The target is an amidase from Clostridia.

Target sequence: MTIIINFEYNVVMNKYDRISAINYAQKYALSPNPNFYHFGGIGGDCTNFISQCLLAGGCNMQYSSNGWYYNSSYDRSPSWTSVSELHNFLLNNKKSGPHGEIISLNSLEIGDIIQLKQNTSRFNHTVIITKIQNGEIYVCAHSNDALHRKLSTYNFIELIPIHIIKIP

Starting minibinder: MTFEEFMEAQGFSEEQRAALLGLFELLKAYRGNQEQRREILRAADKQLGEPAAAYLDDKIHEWDRDN

Backbone model:
């Protein structure tokens, strides 16, 4: 009993905590967390915000040259703040931290992310799913800040649906 | 955001613009030396402010990727 309960408890604590991630997203969608630099004045804050949500979901930072980490506004991995670099890190990561798998949009859950190619030559925005209701997906994001915005109200050319998995 | 757009948004003087561009050239010169690059970014923070240090860090990562 105790060994089985402790094993199941440890498995739950080692999974991506989707509720904690979306609670963070909702709390800071319209009011940035002062413990992190806000990159809106130097190019945009969307990926920094998403990285914070993944961290709040229990994903561990990875301190390596190709890692995913934030110490300060000028001591951080490119993957923490860049749409394309986060994409590459997530899909390729096999060590402790967040891992991403591209799956169908209709298979995504709360706490998963979507990358958007809007009216640009590249993917330029990342959002986190915080509600799914009656077939509608709602997201939180920075730059432009959004709290439970319907995905269907975005103008985009392409999207990449990414399912988030925590590697303990 | 281009260097010109950033420097205009910050309201940088000609001296501050030259300092930012010079610090970026120094960052390029120290490729692969993370400790020295951190010192350069700290100098940017002290001389030009935290937005400048964060901006240069972003631009040097882009430069490393493209070169």
């Amino acid at each position: 009993m105790t060994i089985i309960i402790n094993f199941e408890y440890n498995v739950v604590m080692n999974k991506y905590d989707r509720i904690s991630a979306i609670n963070y997203a909702q709390k800071y969608a319209l009011s940035p967390n002062p413990n992190f630099y806000h990159f809106g004045g130097i190019g945009g804050d969307c990926t920094n915000f998403i990285s914070q949500c993944l961290l709040a979901g229990g994903c561990n930072m990875q301190y390596s040259s190709n890692g995913w980490y934030y110490n300060s506004s000028y001591d951080r991995s490119p993957s923490w703040t860049s749409v394309s670099e986060l994409h590459n890190f997530l899909l390729n990561n096999k060590k402790s931290g967040p891992h991403g798998e591209i799956i169908s949009l209709n298979s995504l859950e709360i706490g998963d992310i979507i990358q958007l190619k809007q009216n640009t030559s590249r993917f330029n925005h990342t959002v986190i799913i915080t509600k799914i209701q009656n077939g509608e997906i709602y997201v939180c994001a920075h730059s432009n800040d959004a709290l439970h915005r319907k995905l269907s109200t975005y103008n985009f050319i392409e999207l990449i649906p990414i399912h988030i998995i925590k590697i303990p | 955001m281009t260097f010109e757009e950033f420097m205009e948004a910050q309201g940088f003087s000609e001296e501050q613009r030259a300092a930012l561009l010079g610090l970026f050239e120094l960052l390029k010169a120290y490729r692969g030396n993370q400790e020295q690059r951190r010192e350069i970014l700290r100098a940017a923070d002290k001389q030009l402010g935290e937005p400048a240090a964060a901006y240069l860090d972003d631009k040097i990562h882009e430069w490393d990727r493209d070169n």

All structures and binding effects here are computed predictions, with no experimental measurements behind them.

The first variant combines Q34I and E50V, and computed binding goes down. On the binder's fourth helix, Glu50 lies against the target's Tyr37 and Ser73 and hydrogen bonds to the serine. Valine keeps the tyrosine contact but is short and has no polar tip for Ser73. In helix 3, position 34 gives up a faint contact with the target's Tyr69. The lost hydrogen bond is a plausible cause, though the two effects can't be separated.

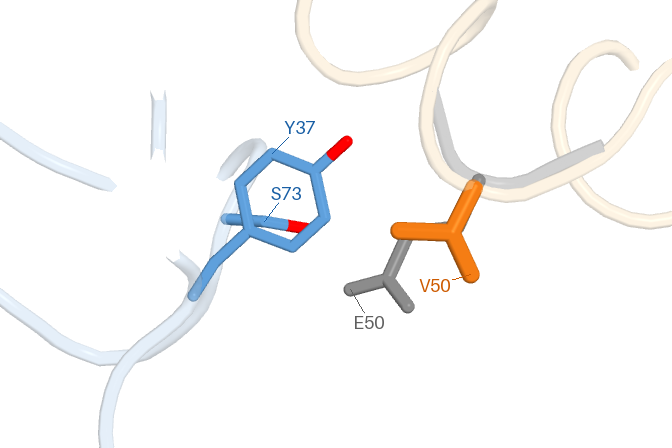
E50V beside Tyr37 and Ser73, with the old side chain in gray, the new one in orange and target residues in blue. The close-ups each come from a single predicted structure, whose polar contacts are dashed; the description keeps to bonds found in a majority of the models.

With L41R and E50H, predicted affinity decreases sharply. The model no longer places the binder with confidence, so there are no new contacts to read. Leu41, in helix 3, had rested against the target's Tyr74. Putting a charge there while replacing the hydrogen bond partner of the target's Ser73 may disturb both neighboring contacts.

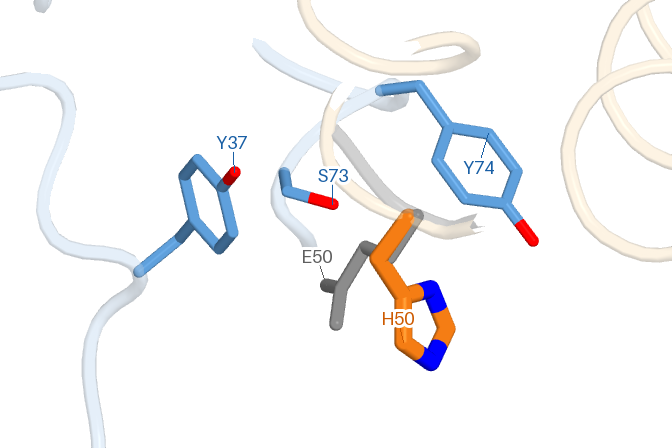
E50H overlaid on the earlier pose, near the target's Tyr37, Ser73 and Tyr74.

A53W plus A54L is expected to hurt badly, and again no reliable binding arrangement emerges. Both alanines sit where helix 4 meets the target: Ala53 against Tyr74, and Ala54 against Tyr37 and Ser73, with a backbone hydrogen bond to Arg76. Such a close approach probably leaves too little room for this bulkier pair.

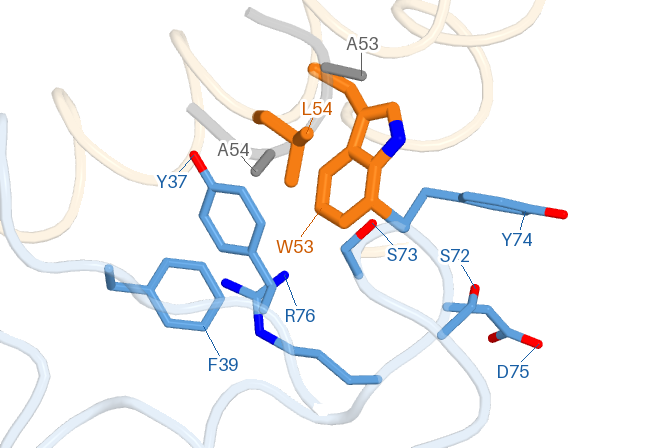
A53W and A54L among target residues including Tyr37, Ser73, Tyr74 and Arg76.

Pairing P51L with D57K, both in helix 4, is predicted to be very harmful. Leu51 meets the target's Tyr37 and Ile42 more fully than proline did. However, Asp57 had a salt bridge with the target's Arg76, and lysine brings a like charge to that spot, retaining only the contact with Tyr74. Repulsion may explain why the binder shifts, pulling its Met1 off the target's Gly41 and Ile42, and its Ala54 off Tyr37.

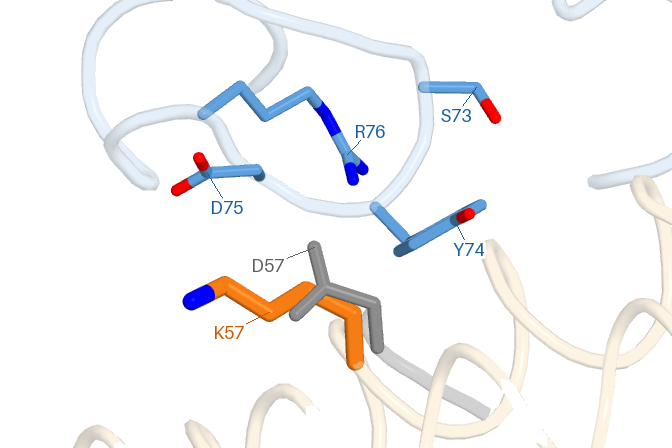
D57K next to target residues Ser73 through Arg76.

Next come Y55F and D58N, and predicted affinity increases. Both lie in helix 4. Phe55 sits against the target's Ile42 as tyrosine did, without a hydroxyl that this greasy contact presumably doesn't need. Asp58 only grazed the target's Arg76 and Thr81, whereas Asn58 hydrogen bonds to Arg76. Either mutation could supply the gain, which comes despite a lost salt bridge between the binder's Arg65 and the target's Glu85. This becomes the working design.

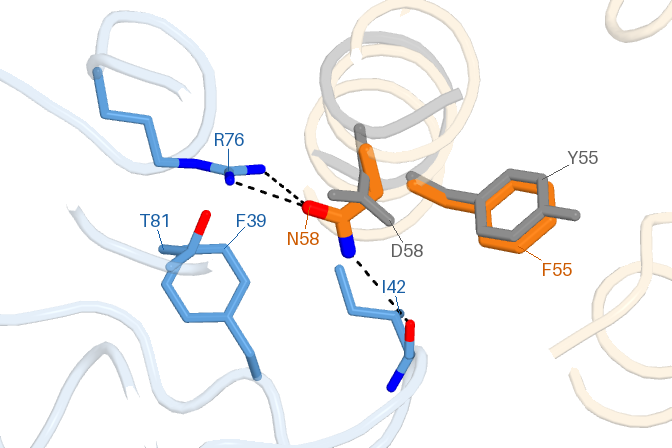
Y55F and D58N with the target's Phe39, Ile42, Arg76 and Thr81.

Adding Y30H and D57E is expected to help. Position 30, in helix 2, has no lasting contact with the target before or after. Glu57 keeps the contacts with the target's Tyr74 and Arg76, salt bridge included, and its extra carbon seems to let it reach the backbone of Asp75 and Arg76 for hydrogen bonds. The binder's His61 also gains a hydrogen bond to the Arg76 backbone. Both mutations carry forward.

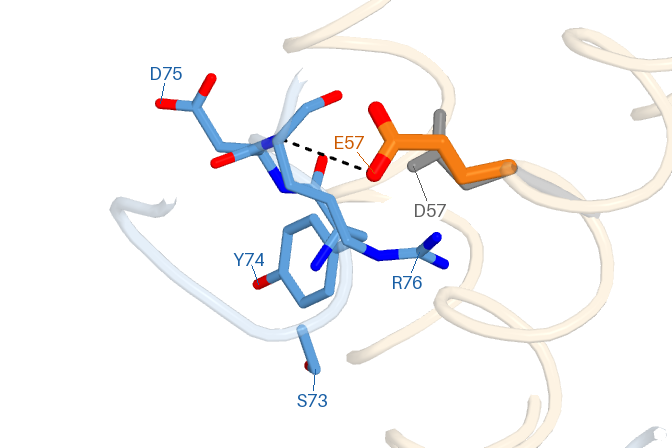
D57E alongside the target's Ser73, Tyr74, Asp75 and Arg76.

Computed binding falls steeply with M1Q and E50K, leaving the binder's position uncertain. Met1, at the binder's N-terminus, had covered the target's Gly41 and Ile42, a surface likely to suit methionine better than polar glutamine. Lysine at 50 reverses the charge and cannot accept a hydrogen bond from the target's Ser73.

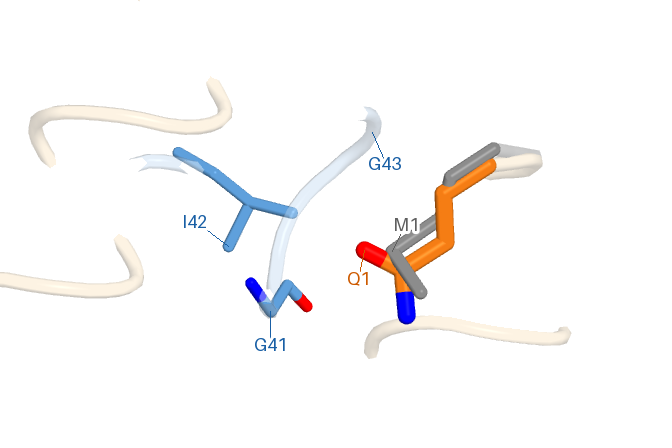
M1Q superimposed on the earlier pose, by the target's Gly41, Ile42 and Gly43.

R38H together with F55L is predicted to be strongly harmful. In the working design, Arg38 on helix 3 forms a salt bridge with the target's Asp75. The variant docks differently: His38 touches the target's Ser121 and Arg122 and hydrogen bonds to their backbone, while Leu55 has no steady contact to replace phenylalanine's with Ile42. Losing two anchors together may be what lets the binder move.

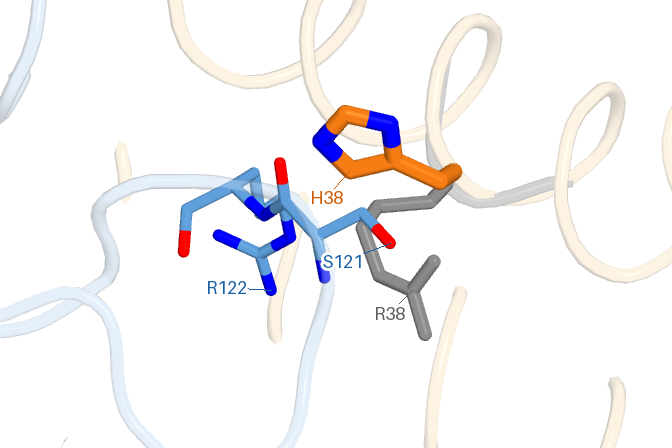
R38H near the target's Ser121 and Arg122, with the old binder laid onto the new pose.

Q36K and E57L make computed binding go up. Position 36, in helix 3, stays clear of the target. Leu57 gives up glutamate's salt bridge and hydrogen bonds but still nestles against the target's Tyr74 and Arg76, suggesting that a nonpolar fit against the ring and arginine's carbon stem can replace charge pairing. The binder's His61 trades its hydrogen bond to the Arg76 backbone for contact with the target's Ser77. The working design takes both mutations, though their separate contributions are unknown.

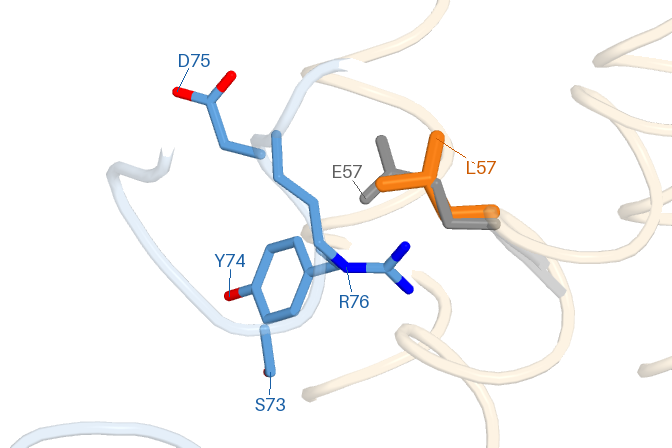
E57L beside the target's Ser73 to Arg76 segment.

The combination of R38P and E50A is expected to hurt. Pro38 loses the salt bridge to the target's Asp75, and proline may also strain helix 3. Ala50 only brushes the target's Ser73, without the hydrogen bond or the Tyr37 contact. Each mutation removes a polar interaction and offers nothing in return.

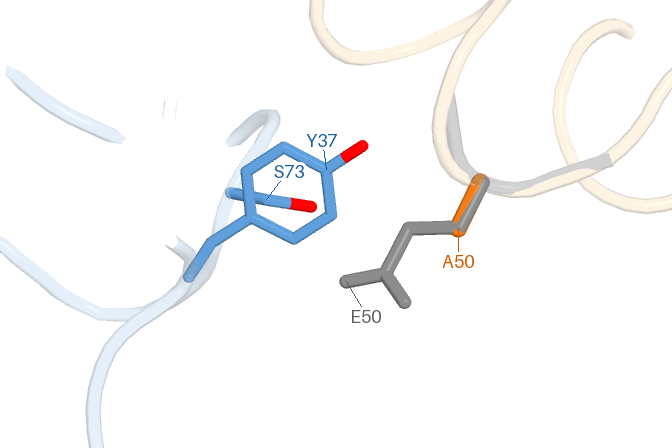
E50A with the target's Tyr37 and Ser73.

Predicted affinity decreases for L57N with H61Q. Asn57 holds on to the target's Tyr74 but loses Arg76. One turn along helix 4, Gln61 hydrogen bonds to the side chain and backbone of that arginine and stays against the target's Pro78, but leaves Ser77. The salt bridge from the binder's Arg38 to the target's Asp75 also disappears. The added hydrogen bonds apparently don't repay these losses.

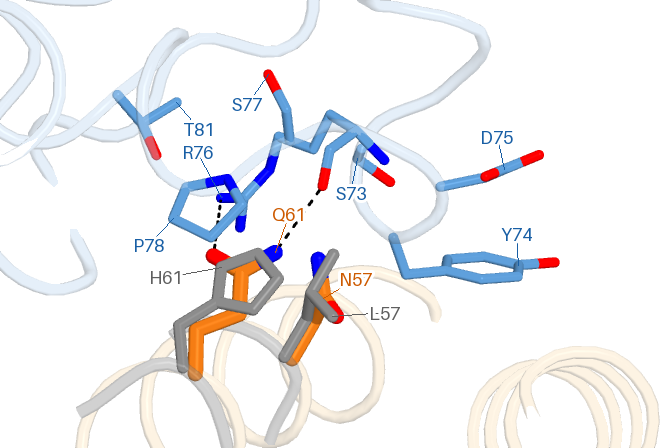
L57N and H61Q along target residues Ser73 to Pro78, with Thr81.

Introducing F6Y and F55K sends computed binding far down. Phe6, from helix 1, and Phe55 both lay against the target's Ile42. Tyr6 scarcely reaches it and Lys55 makes no stable contact. The binder shifts, separating its Met1 from that isoleucine and its His61 from the target's Ser77. A hydroxyl and a charge likely suit this hydrophobic cluster poorly.

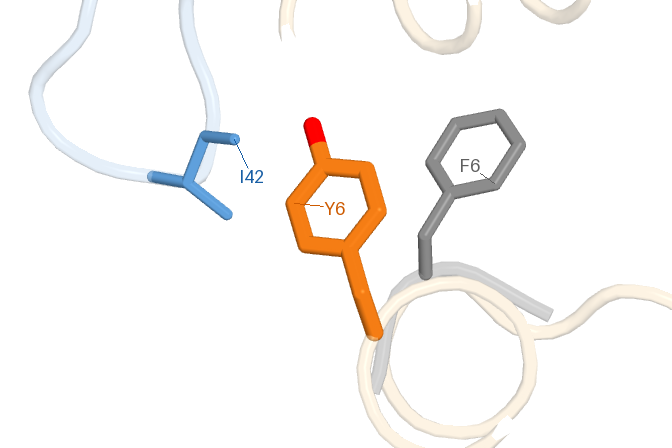
F6Y by the target's Ile42, with the old binder superimposed on the new pose.

D45Y with F55I is predicted to be harmless but no real help, so the working design stays. Asp45, in helix 3, both touches and hydrogen bonds to the target's Tyr74, and tyrosine keeps only the packing. Ile55 preserves the contact with the target's Ile42, and the binder's Leu57 picks up Asp75. Position 55 evidently can do without a ring in this setting.

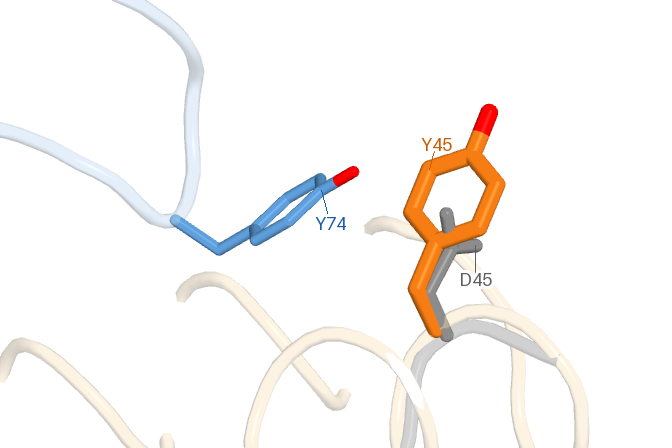
D45Y against the target's Tyr74.

When D45Y is paired with P51M, predicted affinity is about unchanged, and neither mutation is kept. Tyr45 again lies on the target's Tyr74 without a hydrogen bond, and the binder's Leu57 again reaches Asp75. Met51 turns proline's glancing contact with the target's Ile42 into a fuller one. Two even results suggest that the hydrogen bond from position 45 is replaceable.

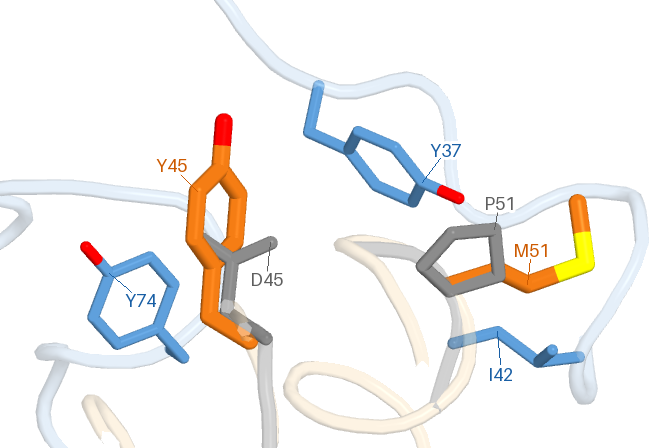
D45Y and P51M with the target's Tyr37, Ile42 and Tyr74.

D45W and E50S are expected to hurt severely, and the model cannot settle on a binding arrangement. Tryptophan may be too large beside the target's Tyr74, even though tyrosine fits. Serine is polar, but probably too short to span the target's Tyr37 and Ser73 as glutamate does.

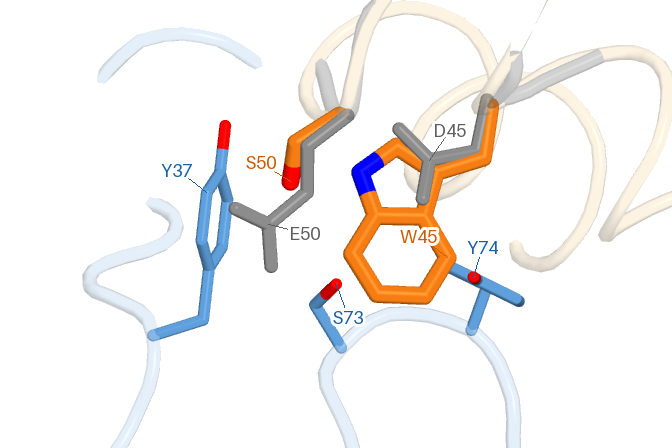
D45W and E50S laid onto the earlier pose, near the target's Tyr37, Ser73 and Tyr74.

For R38L plus L57Y, computed binding goes down. Leu38 touches the target's Asp75 but cannot form a salt bridge. Tyr57 keeps the contacts with the target's Tyr74 and Arg76 and adds a hydrogen bond to the arginine's backbone. Meanwhile the binder's Ala54 loses its backbone hydrogen bond to Arg76, and His61 leaves the target's Ser77, perhaps because the larger ring props helix 4 away.

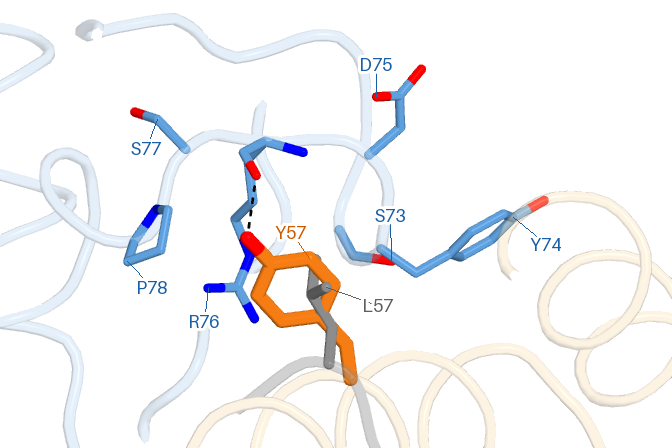
L57Y beside target residues Ser73 through Pro78.

F55M with L57F brings a large decrease in predicted affinity. Met55 still meets the target's Ile42, and Phe57 its Tyr74 and Arg76, so these contacts alone don't explain the drop. Nearby, the binder's Ala54 loses both the target's Tyr37 and the hydrogen bond to Arg76, while His61 swaps Ser77 for a hydrogen bond to the target's Glu85. The resemblance to Tyr57 suggests that a ring here unseats the helix.

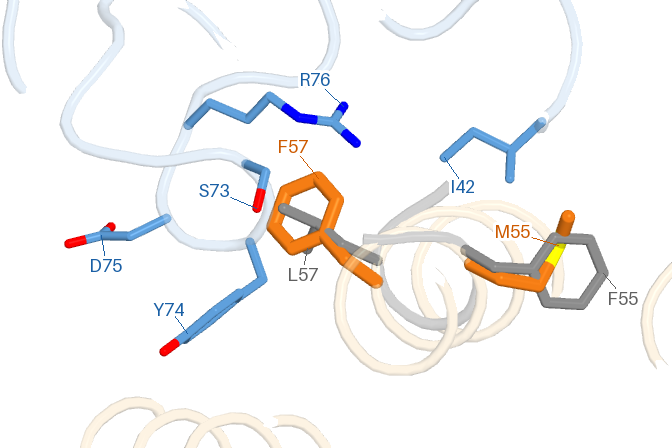
F55M and L57F with the target's Ile42 and Ser73 through Arg76.

The best design overall is the one completed by Q36K and E57L. It differs from the start by Y30H, Q36K, Y55F, D57L and D58N, and is predicted to bind far better, with a confidently modelled interface.

Final sequence: MTFEEFMEAQGFSEEQRAALLGLFELLKAHRGNQEKRREILRAADKQLGEPAAAFLLNKIHEWDRDN

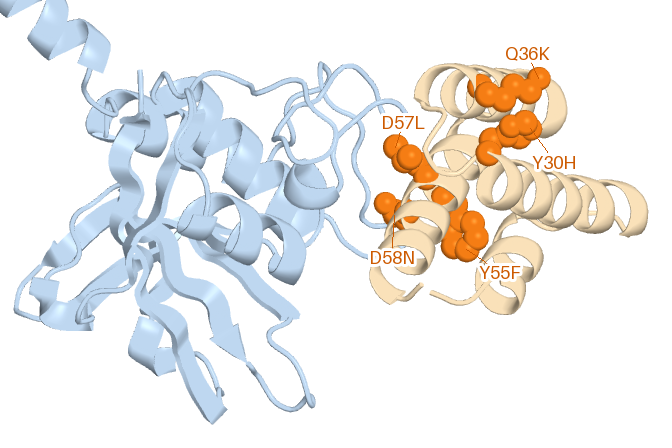
The final complex, with the target in pale blue, the binder in pale orange and side chains that differ from the start as orange spheres.

The predictions favor a binder that holds the target's Ile42 and its stretch from Ser73 to Pro78, chiefly through helix 4. Around Ile42, they favor nonpolar side chains: the binder's Met1, Phe6 and Phe55. Isoleucine also appears tolerable at 55, while variants with leucine, methionine or lysine there fare much worse. The target's Tyr74 is covered by the binder's Leu41, Ala53, Leu57 and Asp45, with tyrosine an acceptable alternative at 45. Leucine at 57 features in the best design, and glutamate also does well.

The favored polar contacts run from the binder's Glu50 to the target's Ser73, from Arg38 to Asp75, and from Asn58 to Arg76 and the backbone of Ile42, with the binder's His61 resting on Ser77 and Pro78. Every variant that replaces Glu50 or Arg38 lowers predicted affinity. Since mutations always come in pairs, these preferences are inferences, but the predictions argue against bulk at binder positions 53 and 54, lysine, asparagine or an aromatic ring at 57, and extra hydrogen bonds gained at the expense of close packing.